# Antibody Fv design against a YncE family protein

The target is a YncE family protein from Bacillus cereus.

Target sequence: PFGIALSPNGLTAYVTNFGDNTVSIVNLTTQIITGTIPTFNFPVDIAISPDGLTAYVTNVGDNTVSIVNLTTQAITGTIPAFNFPAYLTLSPNGLTAYVTNHTGNTVSIVSLTTQAITGTISGFN

Starting Fv, with the heavy chain (HC) and light chain (LC) each numbered sequentially: VH: EVKLLESGPGLVQPSQTLSLTCTVSGFSLTSYRVSWVRQPPGKGLEWIAAINQQGDTYYNSALKSRLSINRDTSKSQVFLKMNSLQTEDTAIYFCTRMPNRKSPAYWGPGTMVTVSS VL: DIQMTQSPPSLSASLGDKVTITCQASQDVFYLLAWYQQKPGKAPRQLIRYISDLDLGTPSRFSGSGSGRDFSFSISNVASEDIASYYCLQYRLPSTFGAGTKLEIK

The predicted pose of the binder on its target:
Amino acid sequence: PFGIALSPNGLTAYVTNFGDNTVSIVNLTTQIITGTIPTFNFPVDIAISPDGLTAYVTNVGDNTVSIVNLTTQAITGTIPAFNFPAYLTLSPNGLTAYVTNHTGNTVSIVSLTTQAITGTISGFN
Amino acid sequence: EVKLLESGPGLVQPSQTLSLTCTVSGFSLTSYRVSWVRQPPGKGLEWIAAINQQGDTYYNSALKSRLSINRDTSKSQVFLKMNSLQTEDTAIYFCTRMPNRKSPAYWGPGTMVTVSS
Amino acid sequence: DIQMTQSPPSLSASLGDKVTITCQASQDVFYLLAWYQQKPGKAPRQLIRYISDLDLGTPSRFSGSGSGRDFSFSISNVASEDIASYYCLQYRLPSTFGAGTKLEIK
């Protein structure tokens, strides 16, 4: 496992399983894995929207970010064209994501409303 | 049992379009990445294209302008199309299912494609 | 595309030797590096995935190591059945094979 994120209420954790191409769902009260979301592409990092309804997962295997509906526990879309997307975080209002691109040393700015890259921050090392 | 089987025309003339089919069984195309790999006689392996679990497509950049990969998940088939064939495209063409932590890679036996007048 | 530079292009070894093959990537491939064996006239067989994890059925005399951009594959105690060509594969998309290494036994 590489990445972990908590639901906003603190009761559920989501853990990326890089080698299995899955995300585990953990009930933190019982400390038991309660489910698995399949079909990622070597997932590394995960972040959860402030309303707890959507997760975003970086995939280094195909340079995408998966969009996950946490109610249905299913991938509902992908955002393509990253360059080794290792880590991501969301703005406090949940409308923007920032995704590090390990190759090229940039940060992609992603509109979560349009589900598209809208800008790039350069100059990192 | 996981199986992949390539089928294609065998002999094709230069400038024509190659169409190959990989028929799979024992797994769902929505669960695993499938790639096409070719090997010219006496030479090394060359990765040429893939389609991922979501249906997104990826190509070897040197060949991209001539390639198209797609699939029909209901028929368990992956298709490769290559335009403007030349004699240098003569090779064995393999389809392969990429591994994950719990499942190994699987390869078809390959199909020979000869591009000759 | 990520370039994979594999060395050497050929090796000649005696039975029982240890041999080492290297691959260098032009970019970080993270853990997505595999090693394949191909015997003449056969489809390739994956021996190692995730840099160092032996696939089921791969003898323990095979090993892989490395990180980032620099990777090694070794066969200890080389046996006659090891006569084959060996390839590294980085399997981020787009994927890339190394040029291959032909192993012969003297």

All structures here are models, so every effect on binding is a prediction, not a measurement.

## 1. LC Y91→F

LC Y91→F, in CDR-L3, leaves predicted affinity about the same. Either ring rests against target F42, which suggests that the hydroxyl adds little. The starting design remains the incumbent.

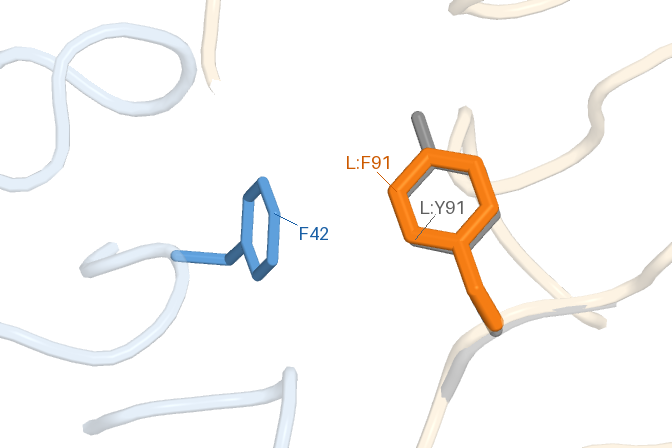
LC Y91→F beside target F42, with the old side chain in gray, the new one in orange and the target in blue. Throughout, dashed lines are the polar contacts of just the one model drawn; the text goes by what most predictions agree on, which may be fewer bonds.

## 2. HC N52→D / HC R101→G / LC F30→W

This mutant is inferior by the score and is dropped. In the incumbent, HC N52 (CDR-H2) hydrogen-bonds to target D62, HC R101 (CDR-H3) lies against target G19 and D20, and LC F30 (CDR-L1) meets target F2, F18 and F84. The mutant cannot be placed reliably, so repulsion between HC D52 and target D62 is only one possible cause.

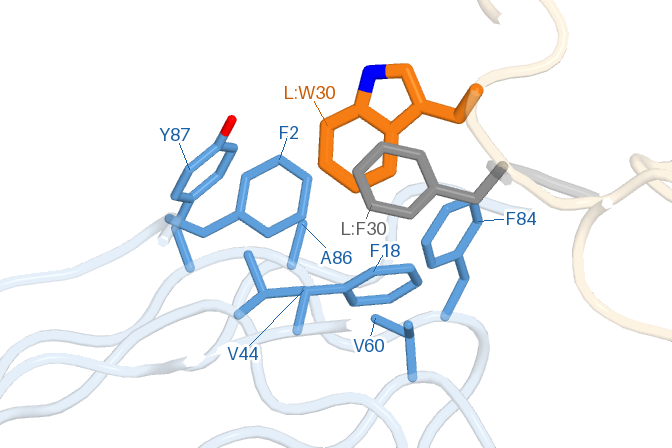
LC F30→W among target residues including F2, F18, V60 and F84.

## 3. HC Y58→F

Predicted affinity increases with HC Y58→F in CDR-H2, making this the new incumbent. The ring stays against target D62 but loses its hydrogen bond to that residue's backbone. Elsewhere, HC R33 gains contact with target F42, and LC F30 with target V60. The hydroxyl appears dispensable, and removing it may let the interface settle more closely.

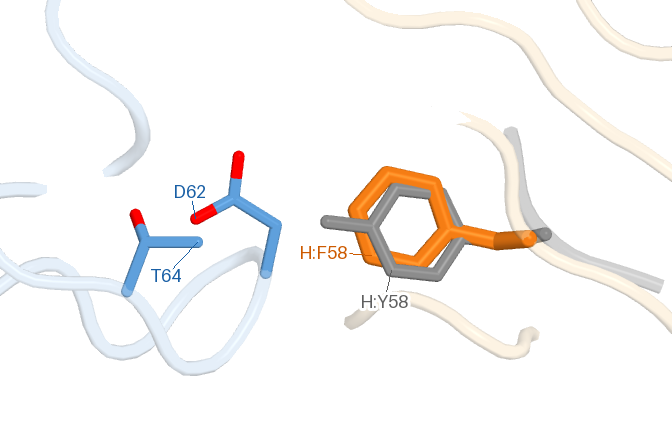
HC Y58→F with target D62 and T64.

## 4. LC R92→S

LC R92→S, in CDR-L3, is roughly level by the score and is not kept. Arginine hydrogen-bonds to target N63 and the V60 backbone, whereas serine bonds to the V60 and G61 backbones. Both touch target F84, where LC I2 takes over a contact from LC D28. A small polar side chain seems able to stand in for the long, charged one.

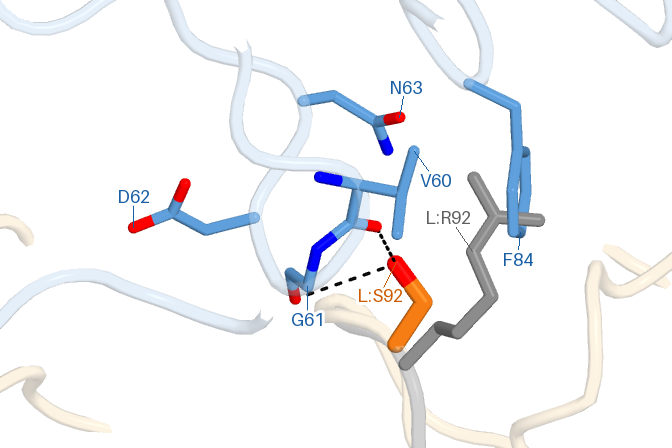
LC R92→S with target V60, G61, N63 and F84.

## 5. HC Q54→Y / LC Y50→L

Together these mutations make little difference to predicted binding, and the incumbent stays. In CDR-H2, HC Y54 keeps the hydrogen bond to the target T39 backbone and trades the one to N41 for packing against I75 and T78. In CDR-L2, LC Y50 rests on target F18, which leucine only grazes. A gain and a loss may be cancelling.

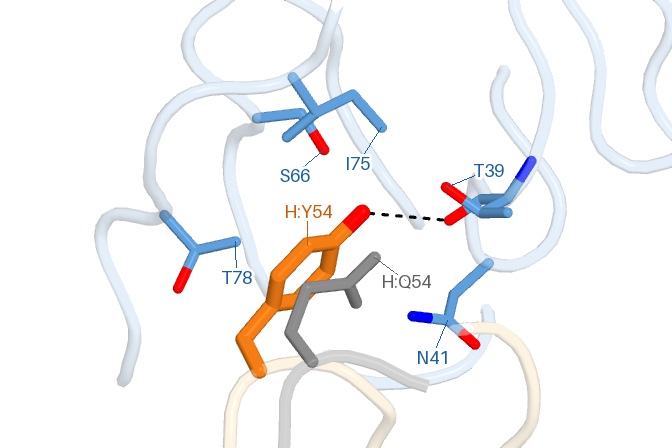
HC Q54→Y with target T39, N41, I75 and T78.

## 6. HC R33→L / LC Y31→L / LC L93→N

The combination is predicted to impair binding and is discarded. In the incumbent, HC R33 (CDR-H1) contacts target F42, and LC Y31 (CDR-L1) sits against target F2 and F18. LC L93 (CDR-L3) touches target D62 and shares a backbone hydrogen bond with target G61. Lost packing is a plausible cause, but the mutant has no dependable bound model to show it.

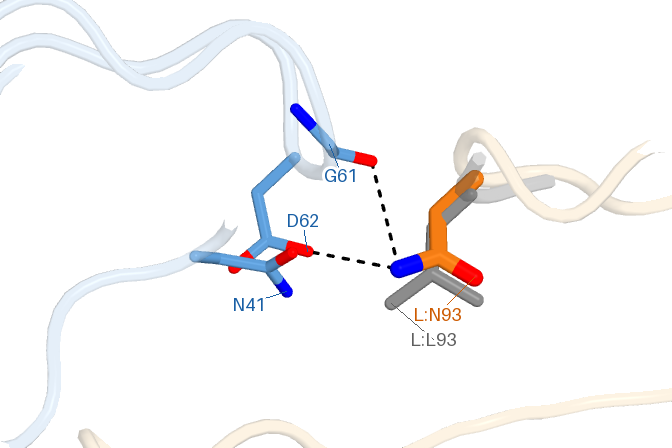
LC L93→N with target N41, G61 and D62.

## 7. HC Q54→Y / HC D56→N / LC F30→M

This mutant is superior by the score, and all three mutations carry forward. HC Y54 again gives up the bond to target N41 and reaches I75 and T78, now hydrogen-bonding to both the backbone and side chain of T39. HC N56 bonds to target T78, which aspartate only brushes, and the change removes a negative charge that starts out near target D62. LC M30 keeps target F2, F18 and F84 but loses V60.

HC R33 and HC Q53 also gain bonds to the target backbone, at G61 and T39 respectively. Better polar matching around CDR-H2 may explain the result, though no mutation is tested alone.

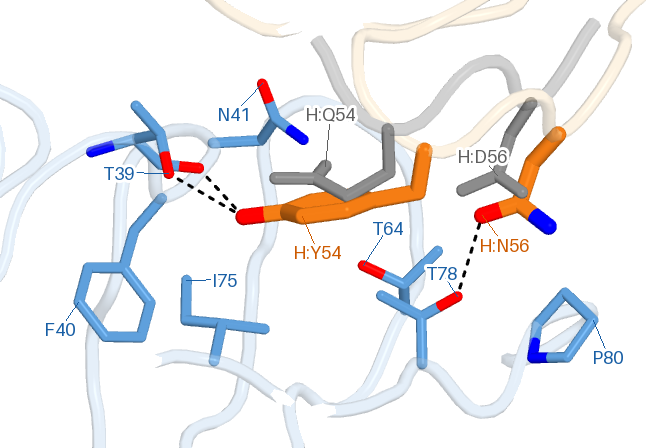
HC Q54→Y / HC D56→N with target residues including T39, N41, I75 and T78.

## 8. HC Y54→N / LC Y31→F / LC R92→A

Predicted affinity decreases sharply, so the incumbent stands. The mutations remove the HC Y54 ring that covers target I75 and T78, the LC Y31 hydroxyl from a ring lying against target F2 and F18, and the LC R92 side chain that bonds to target V60 and N63. No reliable complex emerges, leaving the share of each loss unknown.

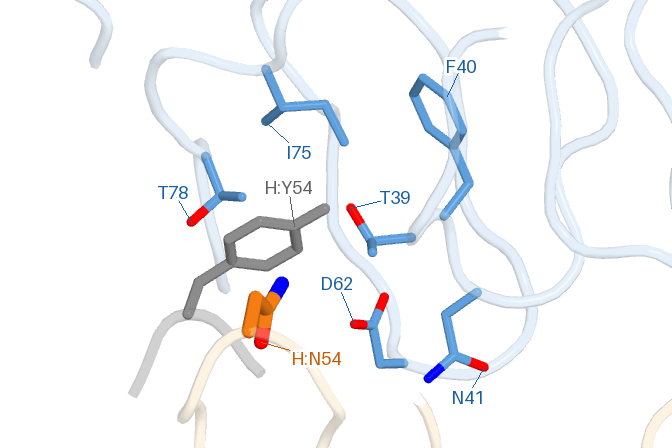
HC Y54→N with target residues including T39, N41, I75 and T78.

## 9. HC R33→K / LC M30→R / LC Y31→F

By the score this mutant is far inferior, and it is rejected. In the incumbent, HC R33 touches target F42 and bonds to the G61 backbone, while LC M30 and LC Y31 share target F2 and F18. Arginine at LC 30 would bring a charge to this nonpolar patch. That could be costly, but the mutant's placement is too uncertain to confirm it.

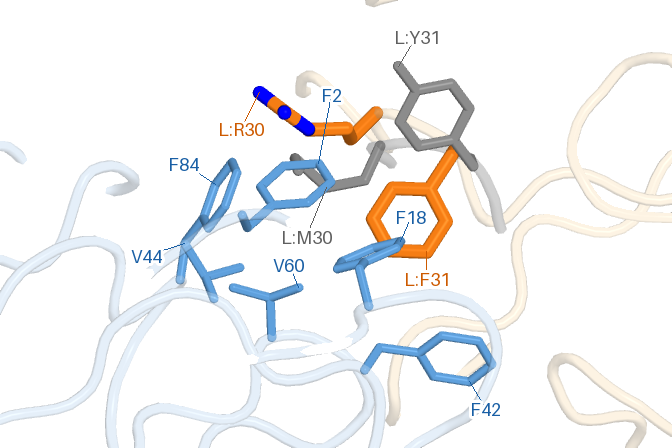
LC M30→R / LC Y31→F laid onto the incumbent's pose, with target residues including F2, F18 and F84.

## 10. HC N56→G / LC R92→A

The pair is predicted to impair binding severely and is not adopted. HC G56 loses the hydrogen bond to target T78 and makes no lasting contact. LC A92 touches target G61 but gives up the bonds to V60 and N63 and the contact with F84, which LC D28 also loses. Removing polar anchors from both chains probably outweighs the new packing of LC M30 on target V44 and LC L32 on target F18.

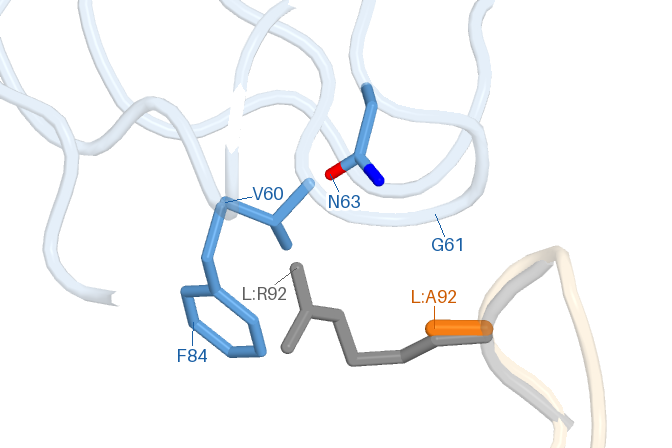
LC R92→A with target V60, G61, N63 and F84.

## 11. HC F58→R / LC L32→Y / LC Y91→T

A large decrease in predicted affinity follows, and the incumbent is retained. There, HC F58 lies against target D62, while LC L32 (CDR-L1) and LC Y91 both meet target F42. Enlarging one partner of F42 and shrinking the other may spoil the fit, although no trustworthy pose is available to check.

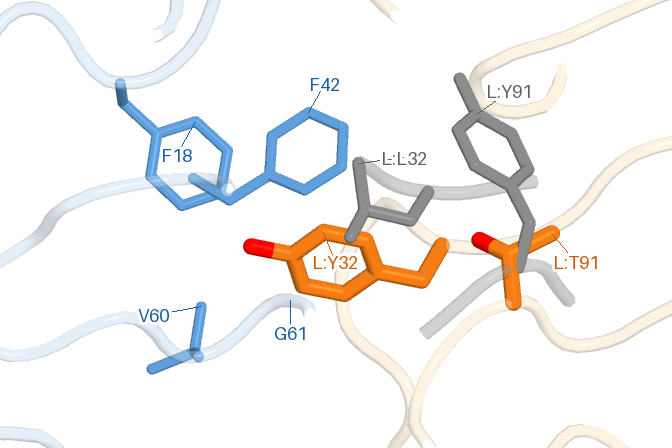
LC L32→Y / LC Y91→T with target F18, F42, V60 and G61.

## 12. HC R33→N / LC L32→I

These mutations are predicted to improve binding, and the mutant becomes the incumbent. LC I32 reaches both target F18 and F42, where leucine meets only F42. HC N33 merely skims target N41, giving up arginine's contact with F42 and its bond to the G61 backbone. Isoleucine's branching may suit the aromatic patch better, but either mutation could be responsible.

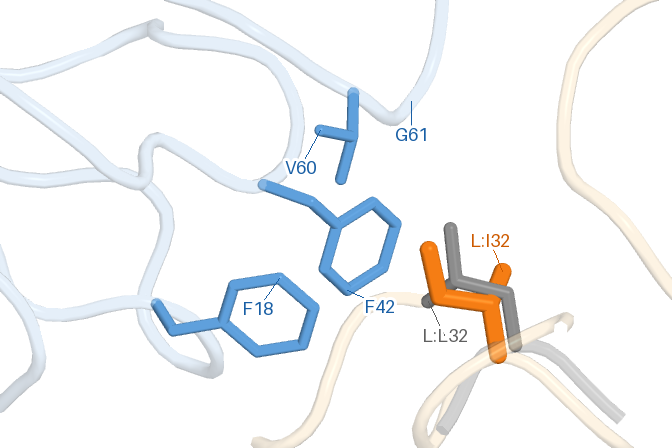
LC L32→I with target F18, F42, V60 and G61.

## 13. LC V29→I / LC Y31→K / LC I32→L

This CDR-L1 mutant proves inferior by the score and is set aside. LC 29 makes no stable target contact in either form. LC K31 loses tyrosine's hold on target F2 and F18, and LC L32 keeps target F42 but not F18. Thinner coverage of these phenylalanines is the likely cost, despite a new hydrogen bond from HC N33 to target N41.

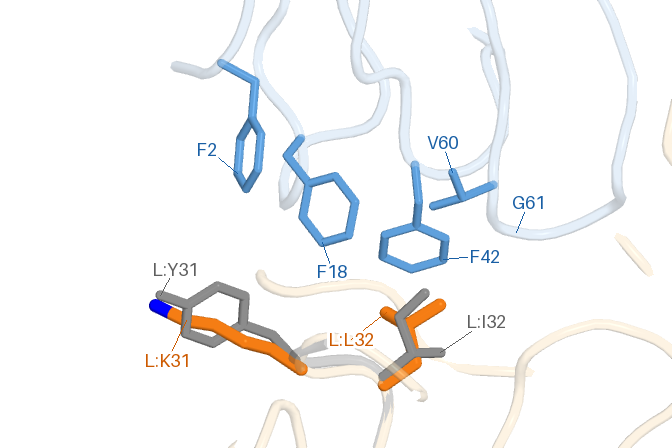
LC Y31→K / LC I32→L with target residues including F2, F18 and F42.

## 14. HC N56→A / LC R92→Y

Predicted affinity decreases steeply, and neither mutation is kept. HC N56 has only glancing contact with target T64, T78 and P80 in this incumbent, and alanine has none that persists. LC Y92 lies against target V60, G61 and F84 but lacks arginine's hydrogen bonds. This suggests that packing cannot replace those bonds, though the loss of HC N56 may also matter, as it may in mutant 10.

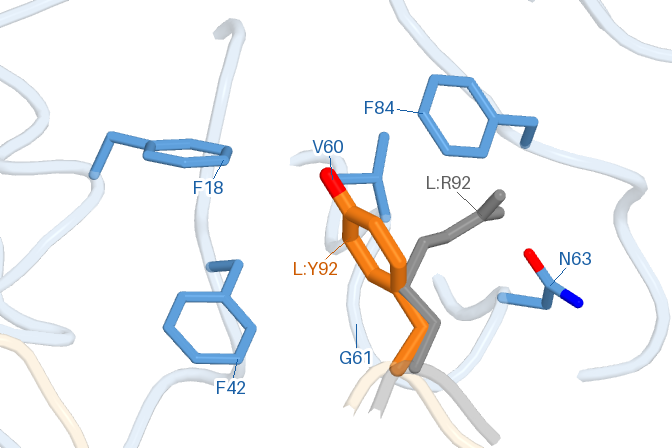
LC R92→Y with target residues including V60, G61, N63 and F84.

## 15. HC R101→M

HC R101→M is predicted to impair binding, so arginine stays. Both residues touch target G19 and form a backbone-to-backbone hydrogen bond with it, and HC N33 gains a bond to target N41. The contacts therefore do not explain the decline. Losing a positive charge near target D20 is one possibility.

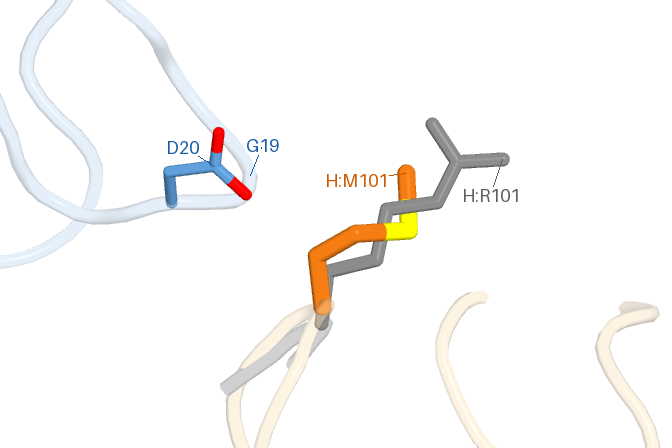
HC R101→M with target G19 and D20.

## Final design

The best design overall is mutant 12: VH: EVKLLESGPGLVQPSQTLSLTCTVSGFSLTSYNVSWVRQPPGKGLEWIAAINQYGNTFYNSALKSRLSINRDTSKSQVFLKMNSLQTEDTAIYFCTRMPNRKSPAYWGPGTMVTVSS VL: DIQMTQSPPSLSASLGDKVTITCQASQDVMYILAWYQQKPGKAPRQLIRYISDLDLGTPSRFSGSGSGRDFSFSISNVASEDIASYYCLQYRLPSTFGAGTKLEIK

It carries HC R33→N / HC Q54→Y / HC D56→N / HC Y58→F / LC F30→M / LC L32→I. By the score it is far superior to the start, and its interface is modeled with moderate confidence.

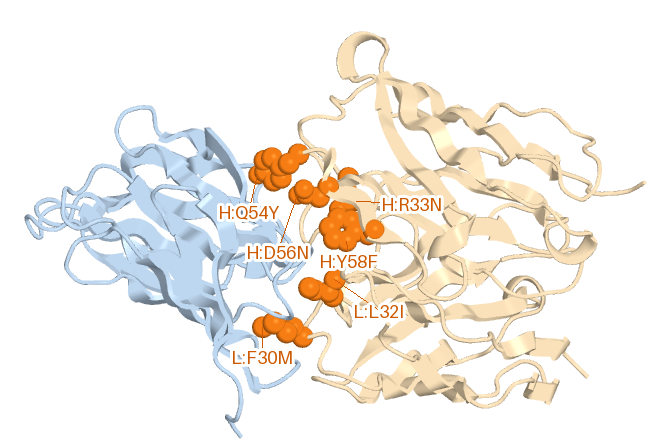
The final complex, with the target in pale blue, the Fv in pale orange and side chains that differ from the start as orange spheres.

## What the target wants from a binder

The predictions favor nonpolar coverage of target F2, F18, F42 and F84, supplied by LC M30, Y31, I32, Y50 and Y91. Phenylalanine serves about equally well at LC 91. Beside this patch, they favor a side chain at LC 92 that hydrogen-bonds to the target backbone at V60, as arginine and serine both do.

On the HC, the favored design places tyrosine at 54 against target I75 and T78, neutral asparagine at 56, and phenylalanine at 58 against target D62. Only the last is an improvement isolated by a single mutation. HC N52 bonds to target D62, and HC Q53 to target T39 and N41. Positive charge appears to suit CDR-H3, where HC K102 forms a salt bridge with target D20 and HC R101 outperforms methionine. Backbone hydrogen bonds join HC R101 to target G19 and LC L93 to target G61.

The predictions argue against charged residues at LC 30 or 31, alanine or tyrosine at LC 92, glycine or alanine at HC 56, and an acid at HC 52. Each of these warnings comes from mutants with several changes, so the individual costs remain uncertain.